Biochemist: A methionine lies on a strand in the middle of this site on the YjbR protein from Nocardiopsaceae.

The target sequence is: MTTDRHAEERALLHTHPSAIEAIAADFPGWEISRERDGARHGAWQAFRDGVALTASSPAGLLVRLEAQELARLQAAHGTRWKVWRTPRYWMATALIDDVEPTLMENTADALEARMSNPRGWGNQARKDGKR

The starting minibinder, of 92 residues, is: MSAEQVSELKKFMLRFGIRYIDKHYPKEERQETVEKHVSAGYINDLIAEKYGKDTPEKLEKFIEEFIEILAKLIPELAKELKEKVKEVLESQ

Co-folded model of the target and the binder:
């Protein structure tokens, strides 16, 4: 990522979705909002399944969402998958045999769907059956 | 190419590379190699290193050259990549 993109992002401000829409696209299933305090805006909020997160900024809310979803995925799938992240992607590495060894998805929910119903690793592994 | 098409092709190229690593690298080397491959900006850095800039035009050129190389080594994968690129570029 280059520093020149910051100037371009400022120029495109009028065409970008709101911060709420941007966060919601990355975390489908979460209700994203901003607390109103009279005529002024307050904390950034995310809610899902009885879990409420708050932050003073959109970036802070993203950090909390990422941490919450990583913990949730690891708790739910950690016996079969090592769940991890890059800056852009949700990742899972299989701890069991005979399934696709590495998963990469844009969202935690998409990754979870793959971890719950993984593809077999049969056709690519037939030549590697000696391993 | 639209921003969505660029994003989809980059994601596909990363997944394609992951599948290659999972299939051809020794088991003990896979995790480290995958982590390096999917590091932030890795595809962008490769394109910028080769062509001076990471633009949609350069991404398309990078993929075309990669398909040519792959066709000589693993024709089935080259065909798969070519079909996916066509699918993404032709989607509406």
């Amino acid at each position: 990522m280059t520093t020149d993109r910051h100037a371009e992002e400022r120029a495109l401000l009028h065409t970008h979705p709101s911060a709420i829409e941007a966060i919601a696209a990355d975390f489908p299933g979460w209700e994203i909002s901003r607390e109103r305090d009279g005529a002024r805006h307050g904390a950034w909020q995310a809610f899902r399944d009885g879990v409420a997160l708050t932050a003073s900024s959109p970036a802070g809310l993203l950090v909390r969402l990422e941490a919450q979803e990583l913990a949730r995925l690891q708790a739910a799938h950690g016996t079969r998958w090592k769940v991890w992240r890059t800056p852009r992607y949700w990742m899972a590495t299989a701890l069991i045999d005979d399934v696709e060894p590495t998963l990469m998805e844009n969202t935690a929910d998409a990754l979870e769907a793959r971890m719950s119903n993984p593809r077999g690793w049969g056709n690519q592994a037939r030549k590697d059956g000696k391993r | 190419m639209s921003a969505e098409q660029v994003s989809e092709l980059k994601k596909f190229m990363l997944r394609f590379g992951i599948r290659y690593i999972d299939k051809h690298y020794p088991k003990e080397e896979r995790q480290e190699t995958v982590e390096k491959h999917v590091s932030a900006g890795y595809i962008n850095d490769l394109i910028a290193e080769k062509y001076g800039k990471d633009t949609p035009e350069k991404l398309e050129k990078f993929i075309e050259e990669f398909i040519e190389i792959l066709a000589k080594l693993i024709p089935e994968l080259a065909k798969e990549l070519k079909e996916k690129v066509k699918e993404v570029l032709e989607s509406q």

How do they meet?

Structural biologist: The binder's first helix crosses that methionine, target M104, while its second lies against target W84, T86 and M91. The structures and all effects on binding are computed predictions, not measurements.

Biochemist: If V38M were the only difference from the starting binder, would binding remain the same?

Structural biologist: No, it is predicted to increase, and V38M becomes the baseline. On helix 2, valine touches target W84, T86 and M91. Methionine gives up W84 but reaches target Y89 and M104, so its longer, flexible chain probably fills this hydrophobic patch better. The pose also shifts, and binder R19 gains a salt bridge to target E100.

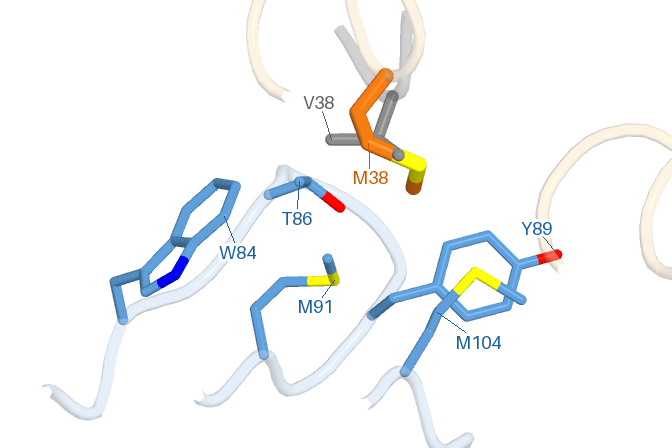
V38M, with the old side chain in gray, the new one in orange, and target W84, T86, Y89, M91 and M104 in blue. Throughout, dashed lines are the polar contacts of just the one model drawn; the description keeps to bonds found in a majority of the models.

Biochemist: Would R19K strengthen the binder's grip?

Structural biologist: No, predicted binding stays roughly where it was, so R19 remains. Lysine at this helix 1 position keeps the salt bridge to target E100. It sits clear of the like charge on target R114 but is still near target R119.

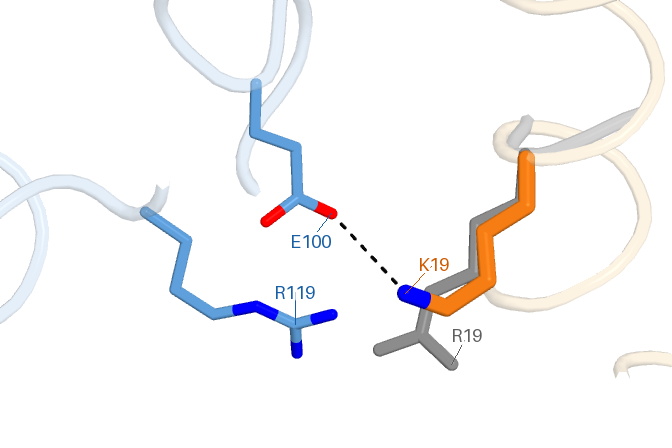
R19K beside target E100 and R119, with the old binder laid onto the new pose.

Biochemist: What is the impact of R15E on binding strength?

Structural biologist: Computed binding strength decreases. From helix 1, arginine rests against target M104, hydrogen bonds to its backbone and pairs with target E105. Glutamate only grazes M104 and loses both polar interactions, and its negative charge presumably suits the neighbourhood of E105 poorly.

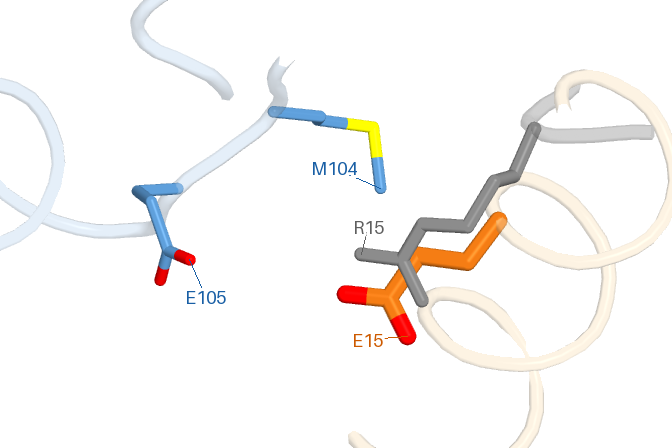
R15E with target M104 and E105.

Biochemist: Does the I18V substitution tend to improve or spoil binding?

Structural biologist: It seems to do neither in the prediction, and the baseline stands. Isoleucine on helix 1 contacts target T102 and M104. The shorter valine keeps only T102 as the pose shifts, which suggests that reaching M104 from here is dispensable.

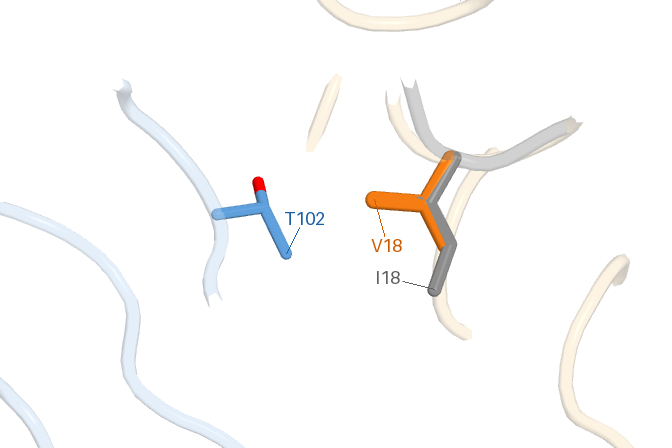
I18V beside target T102, with the old binder laid onto the new pose.

Biochemist: So if I introduce L14V, does binding go down?

Structural biologist: Yes, predicted binding drops sharply. Either side chain on helix 1 touches target Y89 and M104, but with valine the pose moves and binder R19 loses its bridge to target E100. A shorter, beta-branched residue may force the helix to settle differently, though the contacts alone don't explain so large a loss.

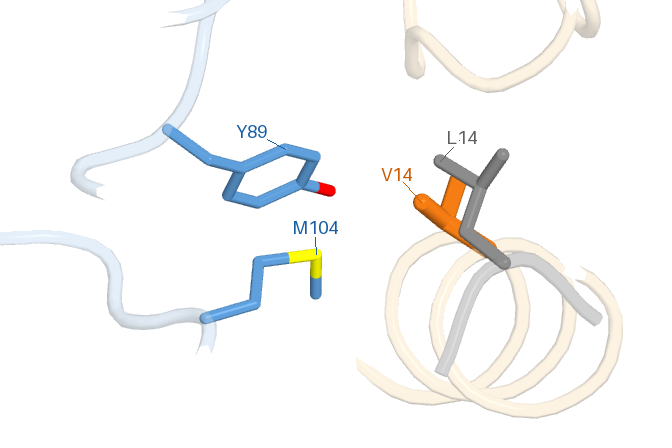
L14V with target Y89 and M104.

Biochemist: If D22V were the only change from the baseline, would binding stay the same?

Structural biologist: No, it is expected to fall a long way. Aspartate on helix 1 lies against target P101 and W121 and hydrogen bonds to both the backbone and side chain of target T102. Valine's side chain cannot make those bonds, a likely cause. The variant cannot be placed reliably on the target, so its contacts are unknown.

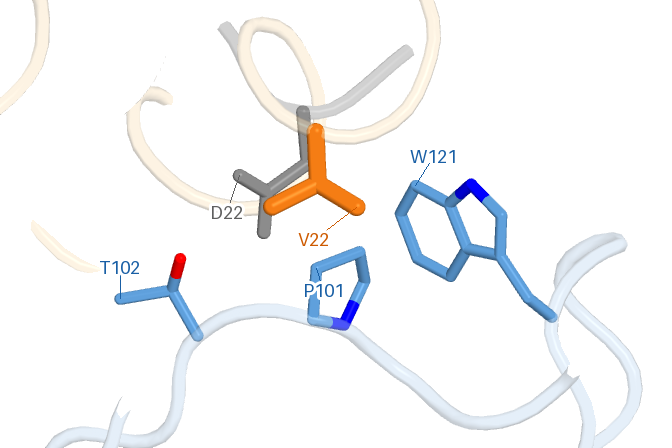
D22V laid onto the earlier design's pose, with target P101, T102 and W121.

Biochemist: Would E76Y tighten the grip?

Structural biologist: No, it weakens the modelled grip. This position is on helix 4, where neither residue has a consistent target contact. Elsewhere, binder R19 loses target E100 and binder M38 loses target M91. The effect looks indirect, and its cause is unclear.

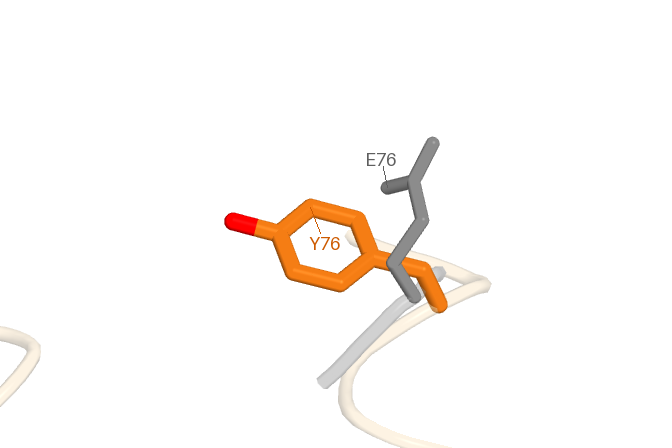
E76Y, with the old binder laid onto the new pose and no target residue near enough to draw.

Biochemist: How does K11R affect binding strength?

Structural biologist: Predicted strength is essentially unaffected, so K11 stays. Both residues reach from helix 1 to target Y89, and arginine also comes near the positive target R88. Binder Q31 and V34 gain packing against target T93 and T102 respectively, while binder R19 loses its salt bridge. These changes may offset one another, or each may matter little.

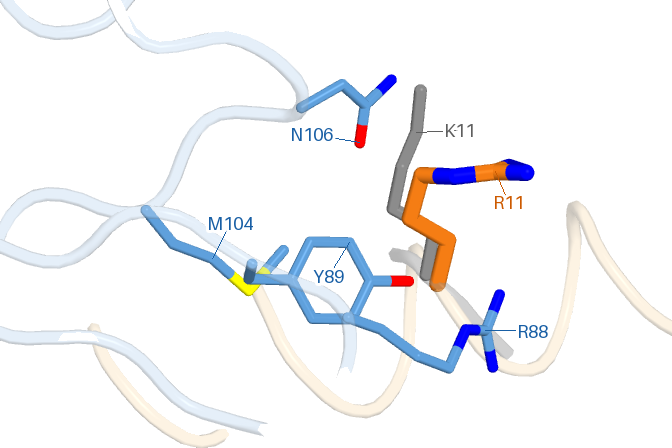
K11R with target R88, Y89, M104 and N106.

Biochemist: Does N44A tend to help binding or spoil it?

Structural biologist: It is predicted to help, making V38M/N44A the baseline. Neither residue at this helix 2 position holds a steady contact with the target. Nearby, binder Y42 gains contact with target P87, while binder K11 moves from target Y89 to M104. Alanine favors helices more than asparagine does, so it may steady this segment, but that is an inference.

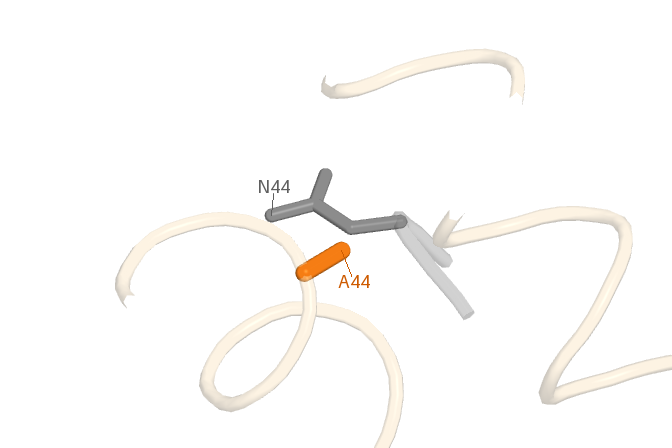
N44A, with no target residue near enough to draw.

Biochemist: So if I add R15K, does binding go down?

Structural biologist: No, it holds steady in the prediction, and the baseline keeps R15. Lysine loses the hydrogen bond to the backbone of target M104, but still leans on that residue and pairs with target E105. Set beside R15E, this suggests that positive charge and packing matter more than the hydrogen bond.

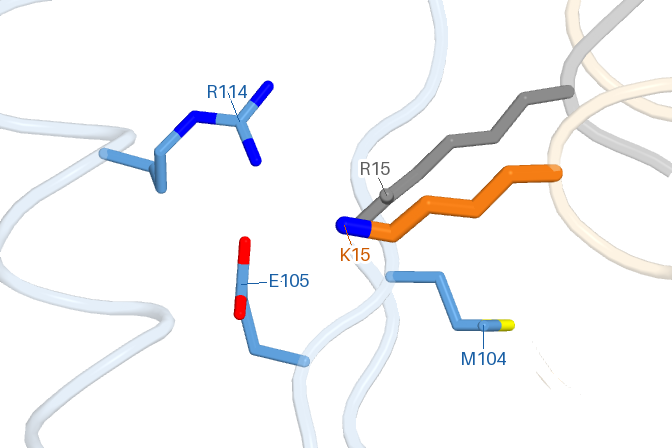
R15K with target M104, E105 and R114.

Biochemist: With K23V as the only difference, would binding remain the same?

Structural biologist: Yes, it is computed to remain about the same, and the substitution is not kept. Lysine on helix 1 only brushes target W121. Valine settles against the ring, but that added hydrophobic contact brings no evident benefit.

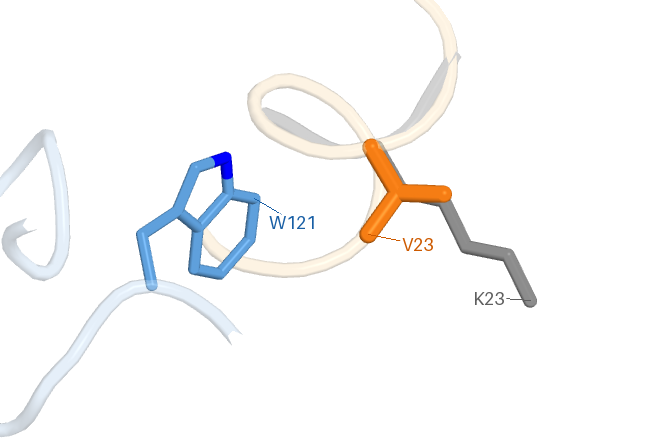
K23V beside target W121, with the old binder laid onto the new pose.

Biochemist: Would R19P strengthen the hold on the target?

Structural biologist: No, the predicted hold weakens. The salt bridge to target E100 goes, proline scarcely reaches target W121, and binder Q31 loses its hydrogen bond to target T93. Since the K11R round loses the same bridge without penalty, the likelier cause is proline disturbing helix 1, as it lacks the backbone amide hydrogen a helix uses.

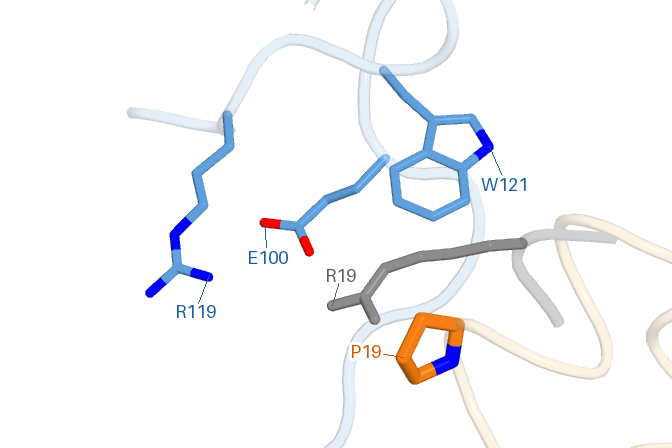
R19P with target E100, R119 and W121.

Biochemist: What does D22F do to binding strength?

Structural biologist: Modelled strength decreases. Phenylalanine lies against target P101, T102 and W121, but aspartate's hydrogen bonds to T102 are gone. The ring's packing may compensate in part, which would fit a smaller loss than with valine.

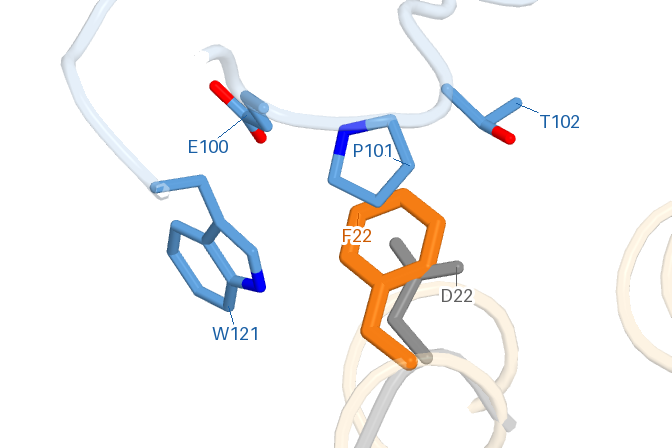
D22F with target E100, P101, T102 and W121, the old binder laid onto the new pose.

Biochemist: Is the D45E substitution likely to improve or spoil binding?

Structural biologist: Neither, by the prediction, so D45 stays. Aspartate on helix 2 both packs against target R88 and forms a salt bridge with it. Glutamate keeps just the bridge, so either acid seems to serve.

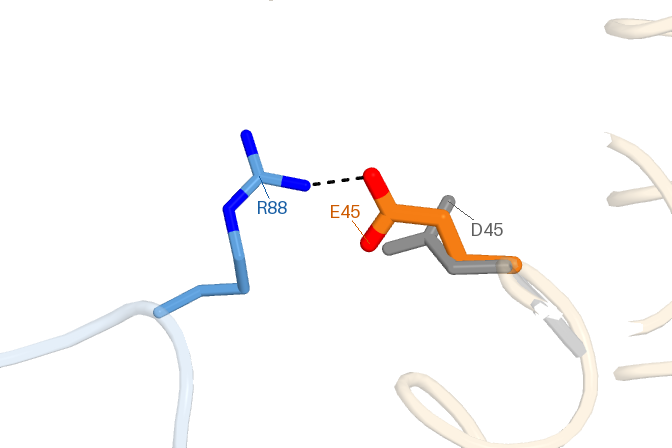
D45E beside target R88, with the old binder laid onto the new pose.

Biochemist: If I introduce Y42D, does binding drop?

Structural biologist: No, it is expected to hold steady, and the baseline is unchanged. Tyrosine on helix 2 covers target P87 and R88, whereas aspartate touches only P87. The aromatic ring appears unnecessary against this loop.

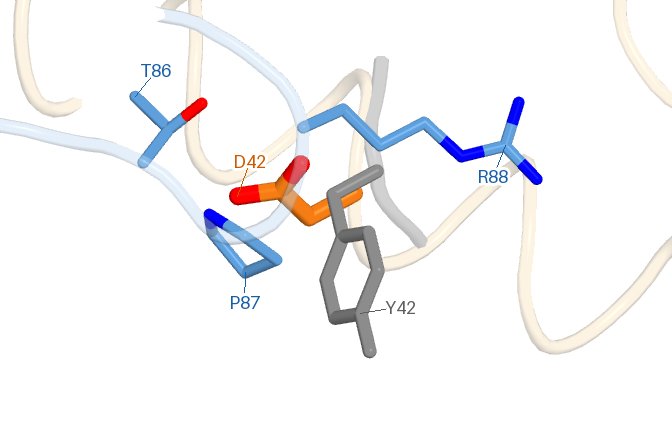
Y42D with target T86, P87 and R88.

Biochemist: If I18V were the only difference from the baseline, now that it carries N44A, would binding remain the same?

Structural biologist: Yes, predicted binding is again about level, and I18 stays. As in the earlier round, valine keeps target T102 and loses target M104, so isoleucine's extra carbon seems to add little in either background.

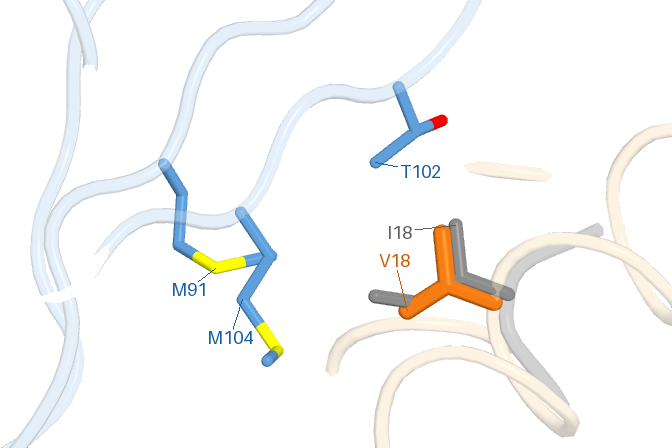
I18V with target M91, T102 and M104.

Biochemist: Would Q31L make the grip stronger?

Structural biologist: No, computed binding stays roughly where it was, so Q31 remains. Glutamine on helix 2 touches target W84 and hydrogen bonds to target T93. Leucine keeps W84 and trades the bond for contact with target K82, while binder R30 gains contact with target P101. The extra packing may make up for the lost bond.

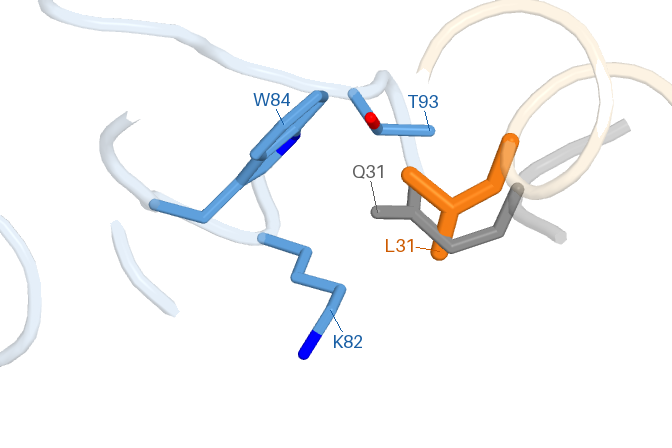
Q31L with target K82, W84 and T93.

Biochemist: Which design comes out best overall?

Structural biologist: V38M/N44A, which is predicted to bind far better than the start and has a confidently modelled interface.

Its sequence is: MSAEQVSELKKFMLRFGIRYIDKHYPKEERQETVEKHMSAGYIADLIAEKYGKDTPEKLEKFIEEFIEILAKLIPELAKELKEKVKEVLESQ

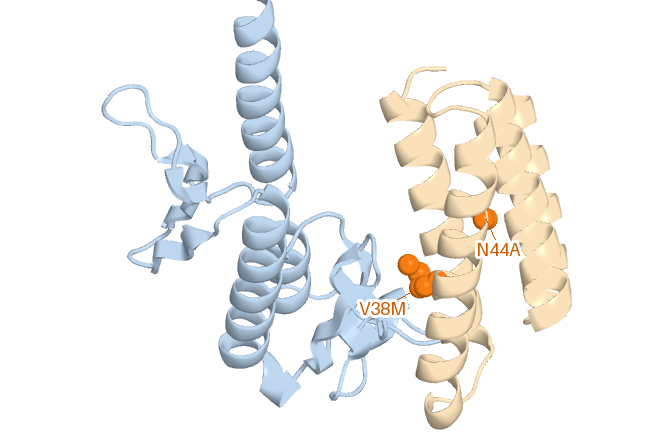
The whole final complex, with the target in pale blue, the binder in pale orange, and binder M38 and A44 as orange spheres.

Biochemist: What does this target want from a binder?

Structural biologist: The predictions favor hydrophobic side chains with enough reach around target Y89 and M104: leucine at binder position 14 and methionine at 38, each preferred to valine. Beside that patch, they favor aspartate at binder 22 to hydrogen bond with target T102, and arginine or lysine at binder 15 to pair with target E105. Alanine is preferred to asparagine at binder 44, apparently for indirect reasons.

Binder positions 11, 18, 23, 31, 42 and 45 each tolerate the substitution tried, and 19 accepts lysine. The predictions argue against glutamate at 15, hydrophobic replacements at 22, proline at 19 within the first helix, and tyrosine at 76, even though that position lies away from the interface.